Side-chain substitutions in a minibinder against an NADPH-dependent F420 reductase

The target is an NADPH-dependent F420 reductase from Nitriliruptor sp., or possibly one domain of it. The binder is a helical protein of 63 residues.

Target sequence: MSGPVAIIGGTGAMGRGLAARLALAGVEVVLGSRDAARGAAAAATLTDELGTGAAAITGTDNATAGAAAVVVLAVPYDGFEANLDSIAQTATTSVIVSMVNPLAFDRRGAYPITVAAGSIAEHIAERFPEARVVSAFNTVAAPVLGALDRPVDEDILVAGDDPEAVDLVVDLADRIEGARGVAVGALRLSMVLESLTPVLIGVNKRYRTHAGVRFSRLQVD

Starting binder: SAIRYALQIYLMDTDEFFEVVQEVLGIDDDDYEDEDEDERFDRLLRLSEENPEEIIDYLDENY

The two are predicted to dock like this:
């Protein structure tokens, strides 16, 4: 693919973990942050940690990063609209990858929030009508991405309406050690991908682990 | 909020999150023996909302 993959929210634990995995897989990354100095500092730190075997990681403000052809939203649900605001002028025709999971909680644990558009990914598609929106990486915990001494060992479920954007994101997931990209269908399935997180939280609690998703009996090349 | 951050980023259950809050803030449940589970939930949630950055920093450093 041409050009770097931008990661919005790239200075947080999720963004740093994803950036490291992609860079180790030979994918150039630009980290977006609220300001360019924070982005650049995070990129320098990560570059020092990864050494000479990784693709380039640079950092800048979100608006500049959003001009990339592929833009990943590695931001929590709280405050995600502000991050969309920051790329609203530049990510207008990008492939936008949403990792955002709308969760609520109560005394019984986490549960999914109902979203008027059906899902956060569909909301983003309404807001960016010329972008190609894909849901992916919704089920991967930051510690799994950040534990660079081990493979991810999960399926990365990919939902989207544009076949080329879906294939691009499947290819990105396939580059990550131990990960397998799996196209699961249309963007309307995003509510399912976004809602798996409460299930995984429950499993993690009961079994004291960092569970992921894998499709049994699936062979992909 | 720190709780939503832990749920969303670390896929951490609310009980585990409250263990983190107690660790970070140095809280001992023995000081609240007459409290029921709802009162404990409300207290720890409120305390986590007063100290979100400290809790998030701890998560990012230790998890």
């Amino acid at each position: 693919m041409s050009g770097p993959v931008a990661i919005i929210g790239g200075t947080g634990a999720m963004g740093r973990g994803l950036a490291a995995r992609l860079a180790l897989a030979g994918v150039e990354v630009v980290l977006g942050s609220r300001d360019a100095a924070r982005g650049a500092a995070a990129a320098a730190t990560l570059t020092d940690e990864l050494g000479t075997g990784a693709a380039a990681i640079t950092g800048t403000d979100n608006a500049t990063a959003g001009a990339a052809a592929v833009v990943v939203l590695a931001v929590p649900y709280d405050g995600f609209e502000a991050n969309l605001d920051s790329i609203a002028q530049t990510a207008t025709t990008s492939v936008i990858v949403s990792m955002v999971n709308p969760l609520a909680f109560d005394r019984r644990g986490a549960y999914p929030i109902t979203v008027a558009a059906g899902s956060i990914a569909e909301h983003i598609a309404e807001r960016f009508p010329e972008a190609r929106v894909v849901s992916a990486f919704n089920t991967v915990a930051a510690p799994v991405l950040g534990a660079l001494d081990r493979p991810v060992d999960e399926d990365i479920l990919v939902a989207g309406d544009d076949p080329e954007a879906v294939d691009l994101v499947v290819d990105l997931a396939d580059r990550i050690e131990g990960a397998r990209g799996v196209a699961v269908g249309a963007l309307r399935l995003s509510m399912v991908l976004e809602s798996l997180t409460p299930v995984l939280i429950g499993v993690n609690k009961r079994y004291r682990t960092h569970a992921g998703v894998r499709f049994s009996r699936l062979q992909v090349d | 909020s720190a709780i939503r951050y832990a749920l969303q980023i670390y896929l951490m259950d609310t009980d585990e999150f409250f263990e983190v809050v107690q660790e970070v803030l140095g809280i001992d449940d023995d000081d609240y023996e007459d409290e029921d589970e709802d009162e404990r939930f409300d207290r720890l949630l409120r305390l986590s909302e007063e100290n979100p950055e400290e809790i998030i920093d701890y998560l990012d450093e230790n998890y």

The site on the target includes helical residues (A13, M14, R16, A142, P143, T197, L200, I201, N204, K205), strand residues (L103, F105, A110) and several loops, among them V75 to D78 and T139 to A141. It mixes hydrophobic surface, accessible backbone groups and charged side chains. Every structure and effect described here is a prediction, and none rests on a binding measurement. Each mutant is made from, and compared with, the parent sequence, meaning the best design up to that point. Substitutions always refer to the binder.

1. With Y5F/Q8F, predicted affinity is much lower. In the binder's first helix, Y5 only grazes target A13, while Q8 lies against target P76, Y77 and L103 and hydrogen-bonds to the backbone of Y77 and N101. The mutant cannot be placed reliably on the target, so its contacts are unknown. A rigid ring may fit poorly in the space Q8 occupies, but the loss of the Y5 hydroxyl could also contribute.

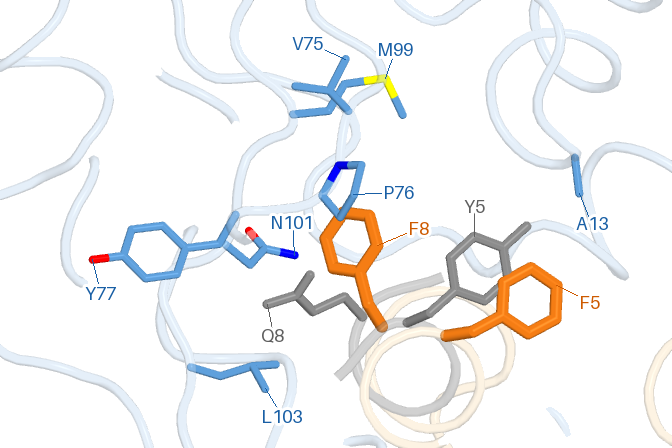
Y5F/Q8F near target A13, P76, Y77, N101 and L103, with old side chains in gray, new ones in orange and target residues in blue. Dashes in these pictures mark polar contacts in a single prediction; the text counts only contacts that most of the models share.

2. L7R/D38E has a strongly negative predicted effect. L7, in the first helix, rests on a hydrophobic patch formed by target F105, A110 and I201, and D38, in the third, makes a salt bridge with target R107. Again no dependable bound structure emerges. Since D38E keeps its charge, the likelier cause is the cost of burying arginine in that patch, although the two are not tested apart.

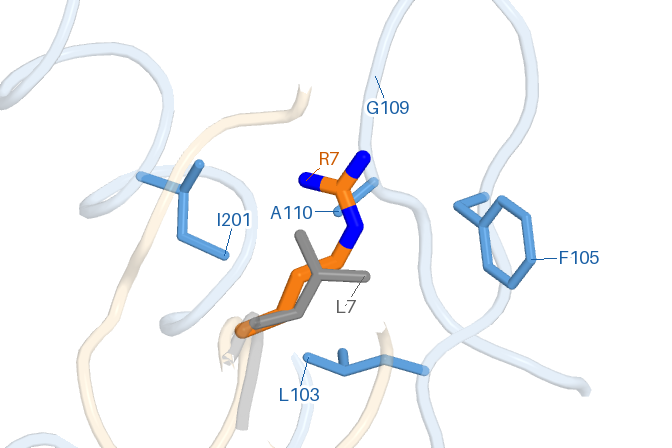
L7R with target L103, F105, A110 and I201.

3. E37D leaves predicted affinity essentially unchanged. Neither acid makes a lasting contact with the target from this position in the third helix, and the only new contact is between binder R4 and target Y77. Shortening a side chain outside the interface while keeping its charge would be expected to matter little. The parent sequence is retained.

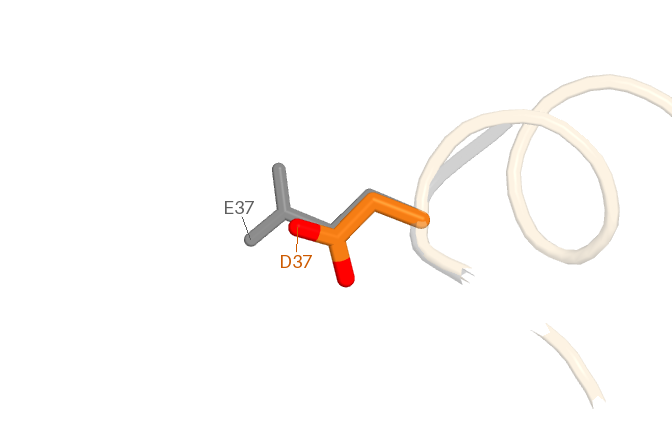
E37D, with no target residue close enough to be drawn.

4. The modelled interface deteriorates with Y10P. Proline still touches target P143, as tyrosine does, but the neighbouring binder residue L11 loses contact with target I201. Proline has no backbone NH and restricts the chain, so it may distort the end of the first helix. It also offers less surface than an aromatic ring.

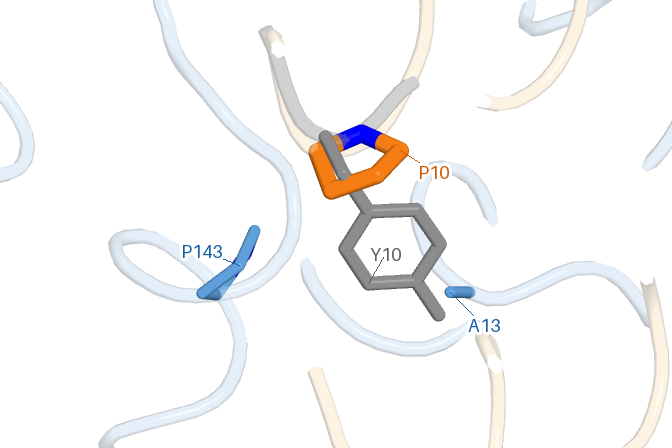
Y10P beside target A13 and P143.

5. For L7T/T14V, predicted affinity is lower. T7 keeps target F105 and I201 but no longer reaches A110. In the second helix, V14 settles against target G109, which T14 only brushes, while binder L45 loses target F105. New contacts from binder R4 to target Y77 and binder Y5 to the target A13 backbone do not compensate. A smaller, more polar residue at position 7 plausibly covers the hydrophobic patch less well.

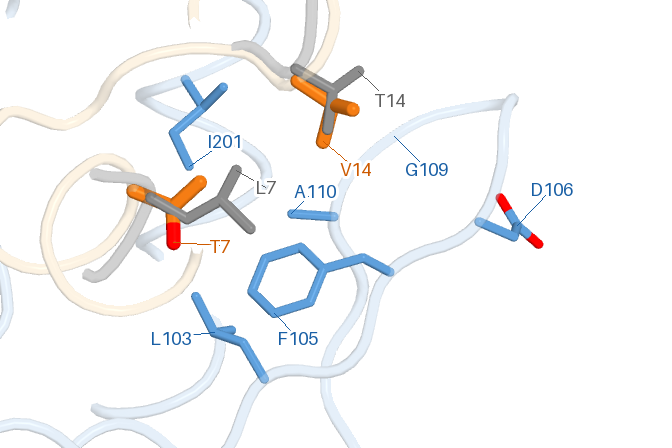
L7T/T14V with target F105, G109, A110 and I201.

6. L7V alone has a negative predicted effect. Valine retains only target I201, giving up F105 and A110, and binder L11 loses the hydrogen bond from its backbone to target N204. Hydrophobicity by itself is therefore not enough at position 7. Leucine probably has the reach to span the patch, and it also suits a helix better than the beta-branched valine or threonine.

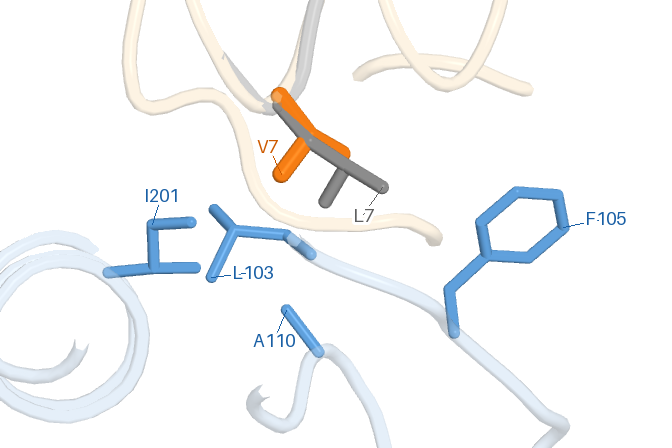
L7V facing target L103, F105, A110 and I201.

7. With Q8E/T14I, the modelled interface improves. E8 keeps the contacts with target P76, Y77 and L103 and the hydrogen bond to the Y77 backbone, but not the one to N101. I14 now lies against target F105 and G109, both of which threonine hardly reaches. Elsewhere, binder Y5 bonds to the target A13 backbone and binder D60 pairs with target R16, while the salt bridge from binder R4 to target D78 is lost. Extra hydrophobic cover of F105 is a reasonable explanation, though neither substitution can be credited alone. Both enter the parent sequence.

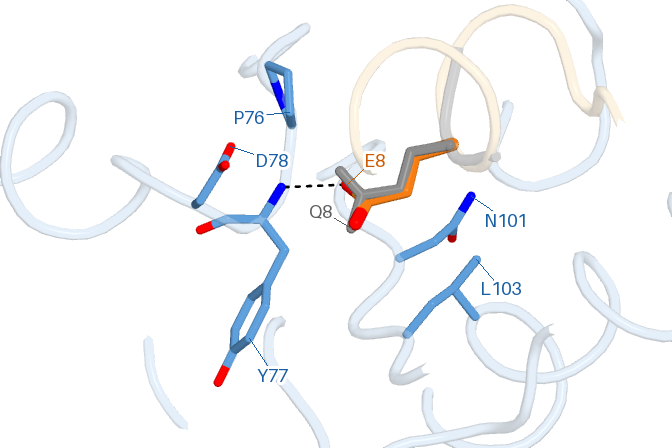
Q8E with target P76, Y77, D78, N101 and L103.

8. Predicted affinity is higher with L11Q. In the loop after the first helix, L11 contacts target A141, T197, L200 and I201, and its backbone bonds to target N204. Glutamine gives up T197 and I201, keeps the rest, and adds a hydrogen bond to the backbone of target T139. Among several shifts nearby, binder R4 regains its salt bridge with target D78 and binder L7 reaches target L103. The amide seems to satisfy a backbone group that leucine cannot, so even a largely hydrophobic pocket can favor a polar tip. L11Q is carried forward.

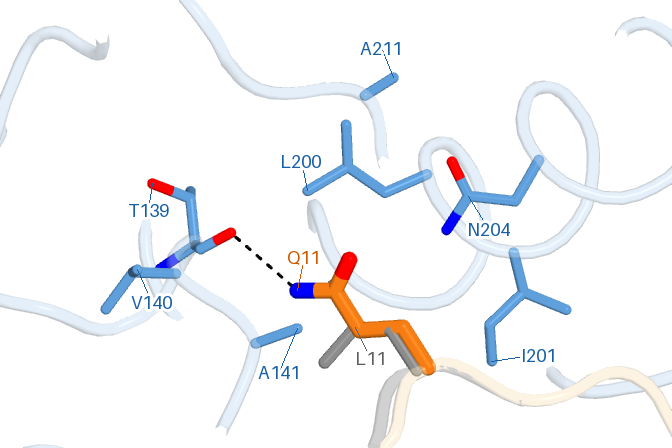
L11Q among target T139, A141, L200, I201 and N204.

9. The predicted effect of Y10F is positive. In the current parent sequence the tyrosine lies against target A13 and P143, and phenylalanine does the same. Binder R4 trades a hydrogen bond to the target L103 backbone for contact with F105, and binder D60 gains a bond to the target A13 backbone. The ring's own contacts do not explain the gain; perhaps the hydroxyl costs something to desolvate without finding a partner. Y10F joins the parent sequence.

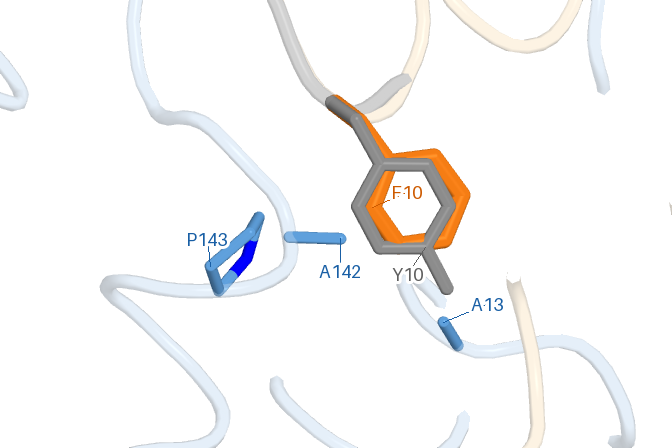
Y10F against target A13, A142 and P143.

10. The modelled interface deteriorates sharply with E8I/F41N. I8 touches target N101 and L103, but lacks glutamate's contacts with P76 and Y77 and its hydrogen bonds to the Y77 and N101 backbone. F41, in the third helix, covers target F105, D106 and R107, whereas asparagine makes no stable contact. Binder L7 also loses target A110. Two parts of the interface change at once, so the loss cannot be assigned to either substitution.

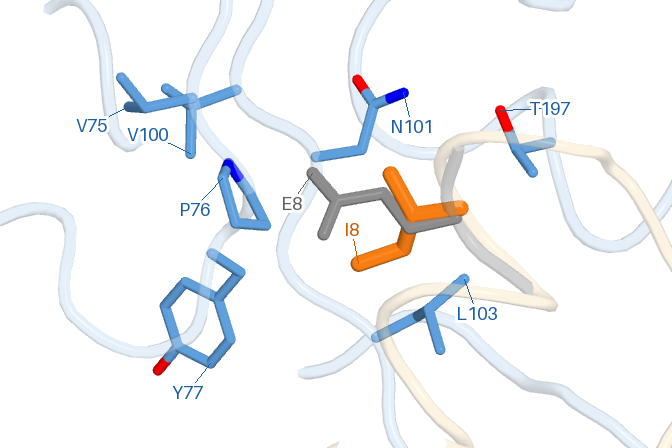
E8I near target P76, Y77, N101 and L103.

11. D60I gives a lower predicted affinity. From the fourth helix, D60 hydrogen-bonds to the backbone of target A13, and its own backbone bonds to target R16. Isoleucine makes neither bond and only skims those residues. Binder E8 also loses its hold on target N101. This edge of the site appears to prefer a small hydrogen-bond acceptor to a branched hydrocarbon.

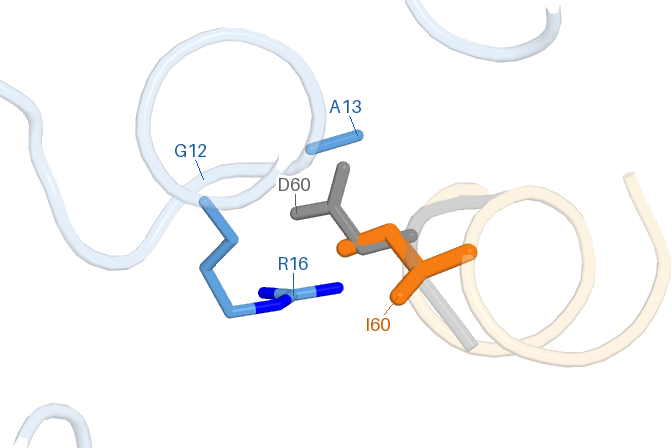
D60I beside target G12, A13 and R16.

12. I14F is about neutral in its predicted effect. The ring keeps isoleucine's contacts with target F105 and G109 and extends to D106 and R107. However, binder F41 loses target F105 and D106, and binder D15 loses its salt bridge with target K205. The larger residue seems to take over surface that the binder already covers, so gains and losses may cancel. The parent sequence keeps I14.

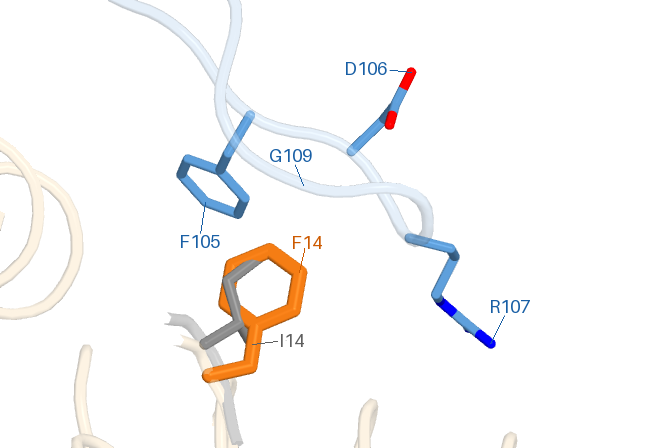
I14F with target F105, D106, R107 and G109.

13. With E8A, predicted affinity stays about the same. Alanine touches only target L103, abandoning the contacts with P76, Y77 and N101 and the hydrogen bonds to the target backbone, and binder I9 loses target P76. The contacts would suggest a worse result. Possibly glutamate's bonds only just repay the cost of desolvating it, while alanine favors the helix. The poor mutants carrying F8 or I8 are thus unlikely to reflect lost hydrogen bonds alone; their shape or the accompanying substitutions may matter more. E8 stays.

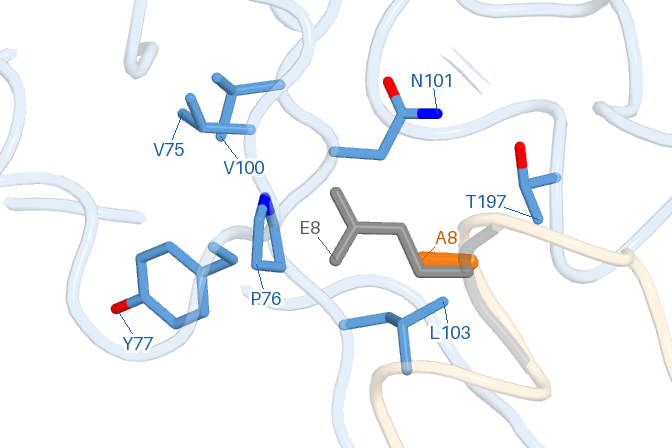
E8A near target P76, Y77, N101 and L103.

14. For F10M, the predicted effect is negative. Methionine keeps target P143 but loses A13, and among other rearrangements the salt bridge from binder R4 to target D78 disappears. Considered with the proline and tyrosine variants, this suggests that position 10 is best served by a flat, nonpolar ring that can span both target residues.

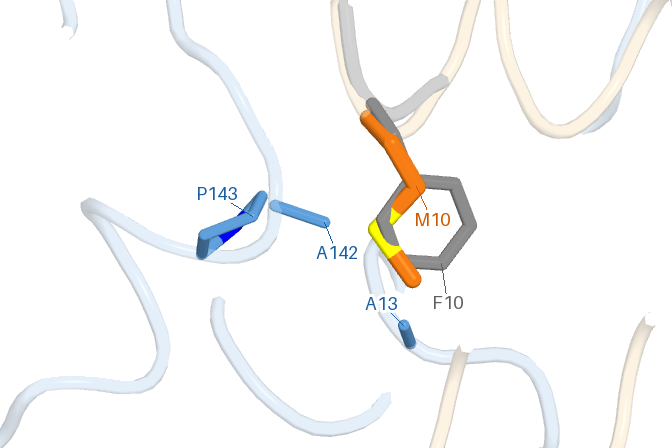
F10M with target A13, A142 and P143.

15. Predicted affinity is lower for D15V/L45E. Valine in the second helix cannot continue the salt bridge from D15 to target K205, and glutamate in the third almost leaves target F105, against which L45 rests. Binder L7 loses target A110, and binder R4 its salt bridge with target D78. Each substitution mismatches its partner, one offering hydrocarbon to a charge and the other a charge to an aromatic ring, so either could be responsible.

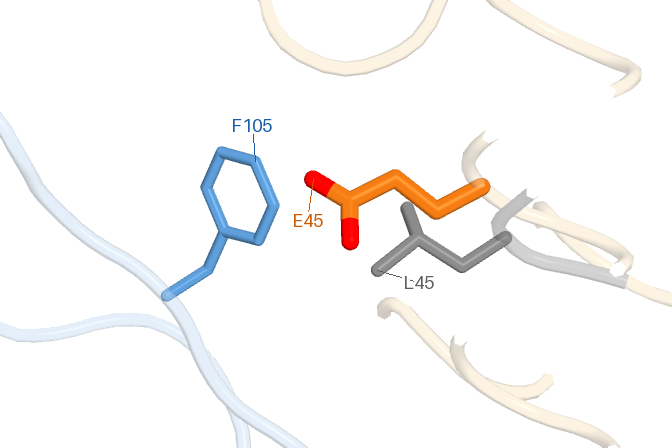
L45E next to target F105.

16. With I3F/L45Q, the modelled interface deteriorates. Both new side chains, in the first and third helices, still touch target F105, as the old ones do. Yet binder R4 and I14 lose F105, and binder L7 loses target L103. A bulkier residue at position 3 or a more polar one at 45 may disturb the cluster around that ring. The parent sequence stands.

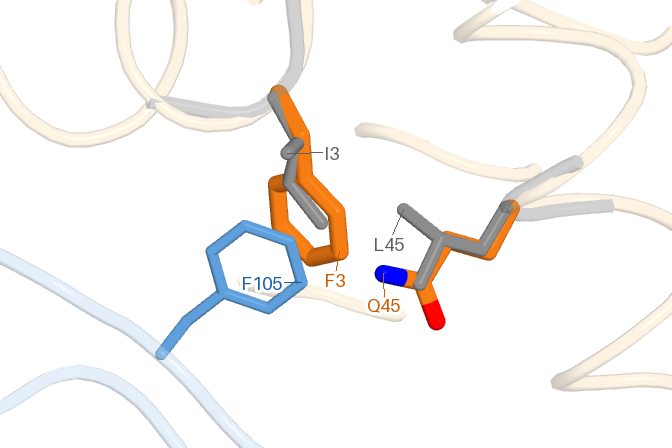
I3F/L45Q around target F105.

The best design overall carries Q8E/Y10F/L11Q/T14I. Its predicted affinity is much higher than that of the starting binder, and its interface is modelled with confidence.

Final binder: SAIRYALEIFQMDIDEFFEVVQEVLGIDDDDYEDEDEDERFDRLLRLSEENPEEIIDYLDENY

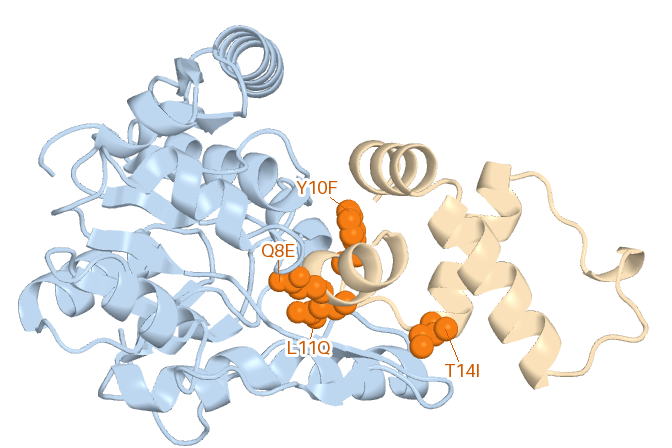
The final complex, with the target in pale blue, the binder in pale orange and side chains that differ from the start as orange spheres.

For this target, the predictions favor a hydrophobic cluster around its F105, supplied by binder I3, L7, I14, F41 and L45. Position 7 prefers leucine, which also reaches target L103, A110 and I201, and position 14 accepts isoleucine or phenylalanine. The evidence for positions 3, 41 and 45 is weaker, since they change only in double mutants. Position 10 favors phenylalanine against target A13 and P143, next to binder I9, which bonds backbone to backbone with target A142.

Polar side chains are favored where they have a suitable partner: binder Q11 at the backbone of target T139, and binder D60 at that of target A13. Position 8 accepts glutamate or alanine about equally. Salt bridges from binder R4, D15 and D38 to target D78, K205 and R107, respectively, complete the modelled interface, though none is tested alone.

The predictions argue against shortening position 7, placing proline or methionine at 10, and putting isoleucine at 60. With less certainty, they also discourage a charge at 7, bulky hydrophobic residues at 8, and polar replacements for the side chains that surround target F105.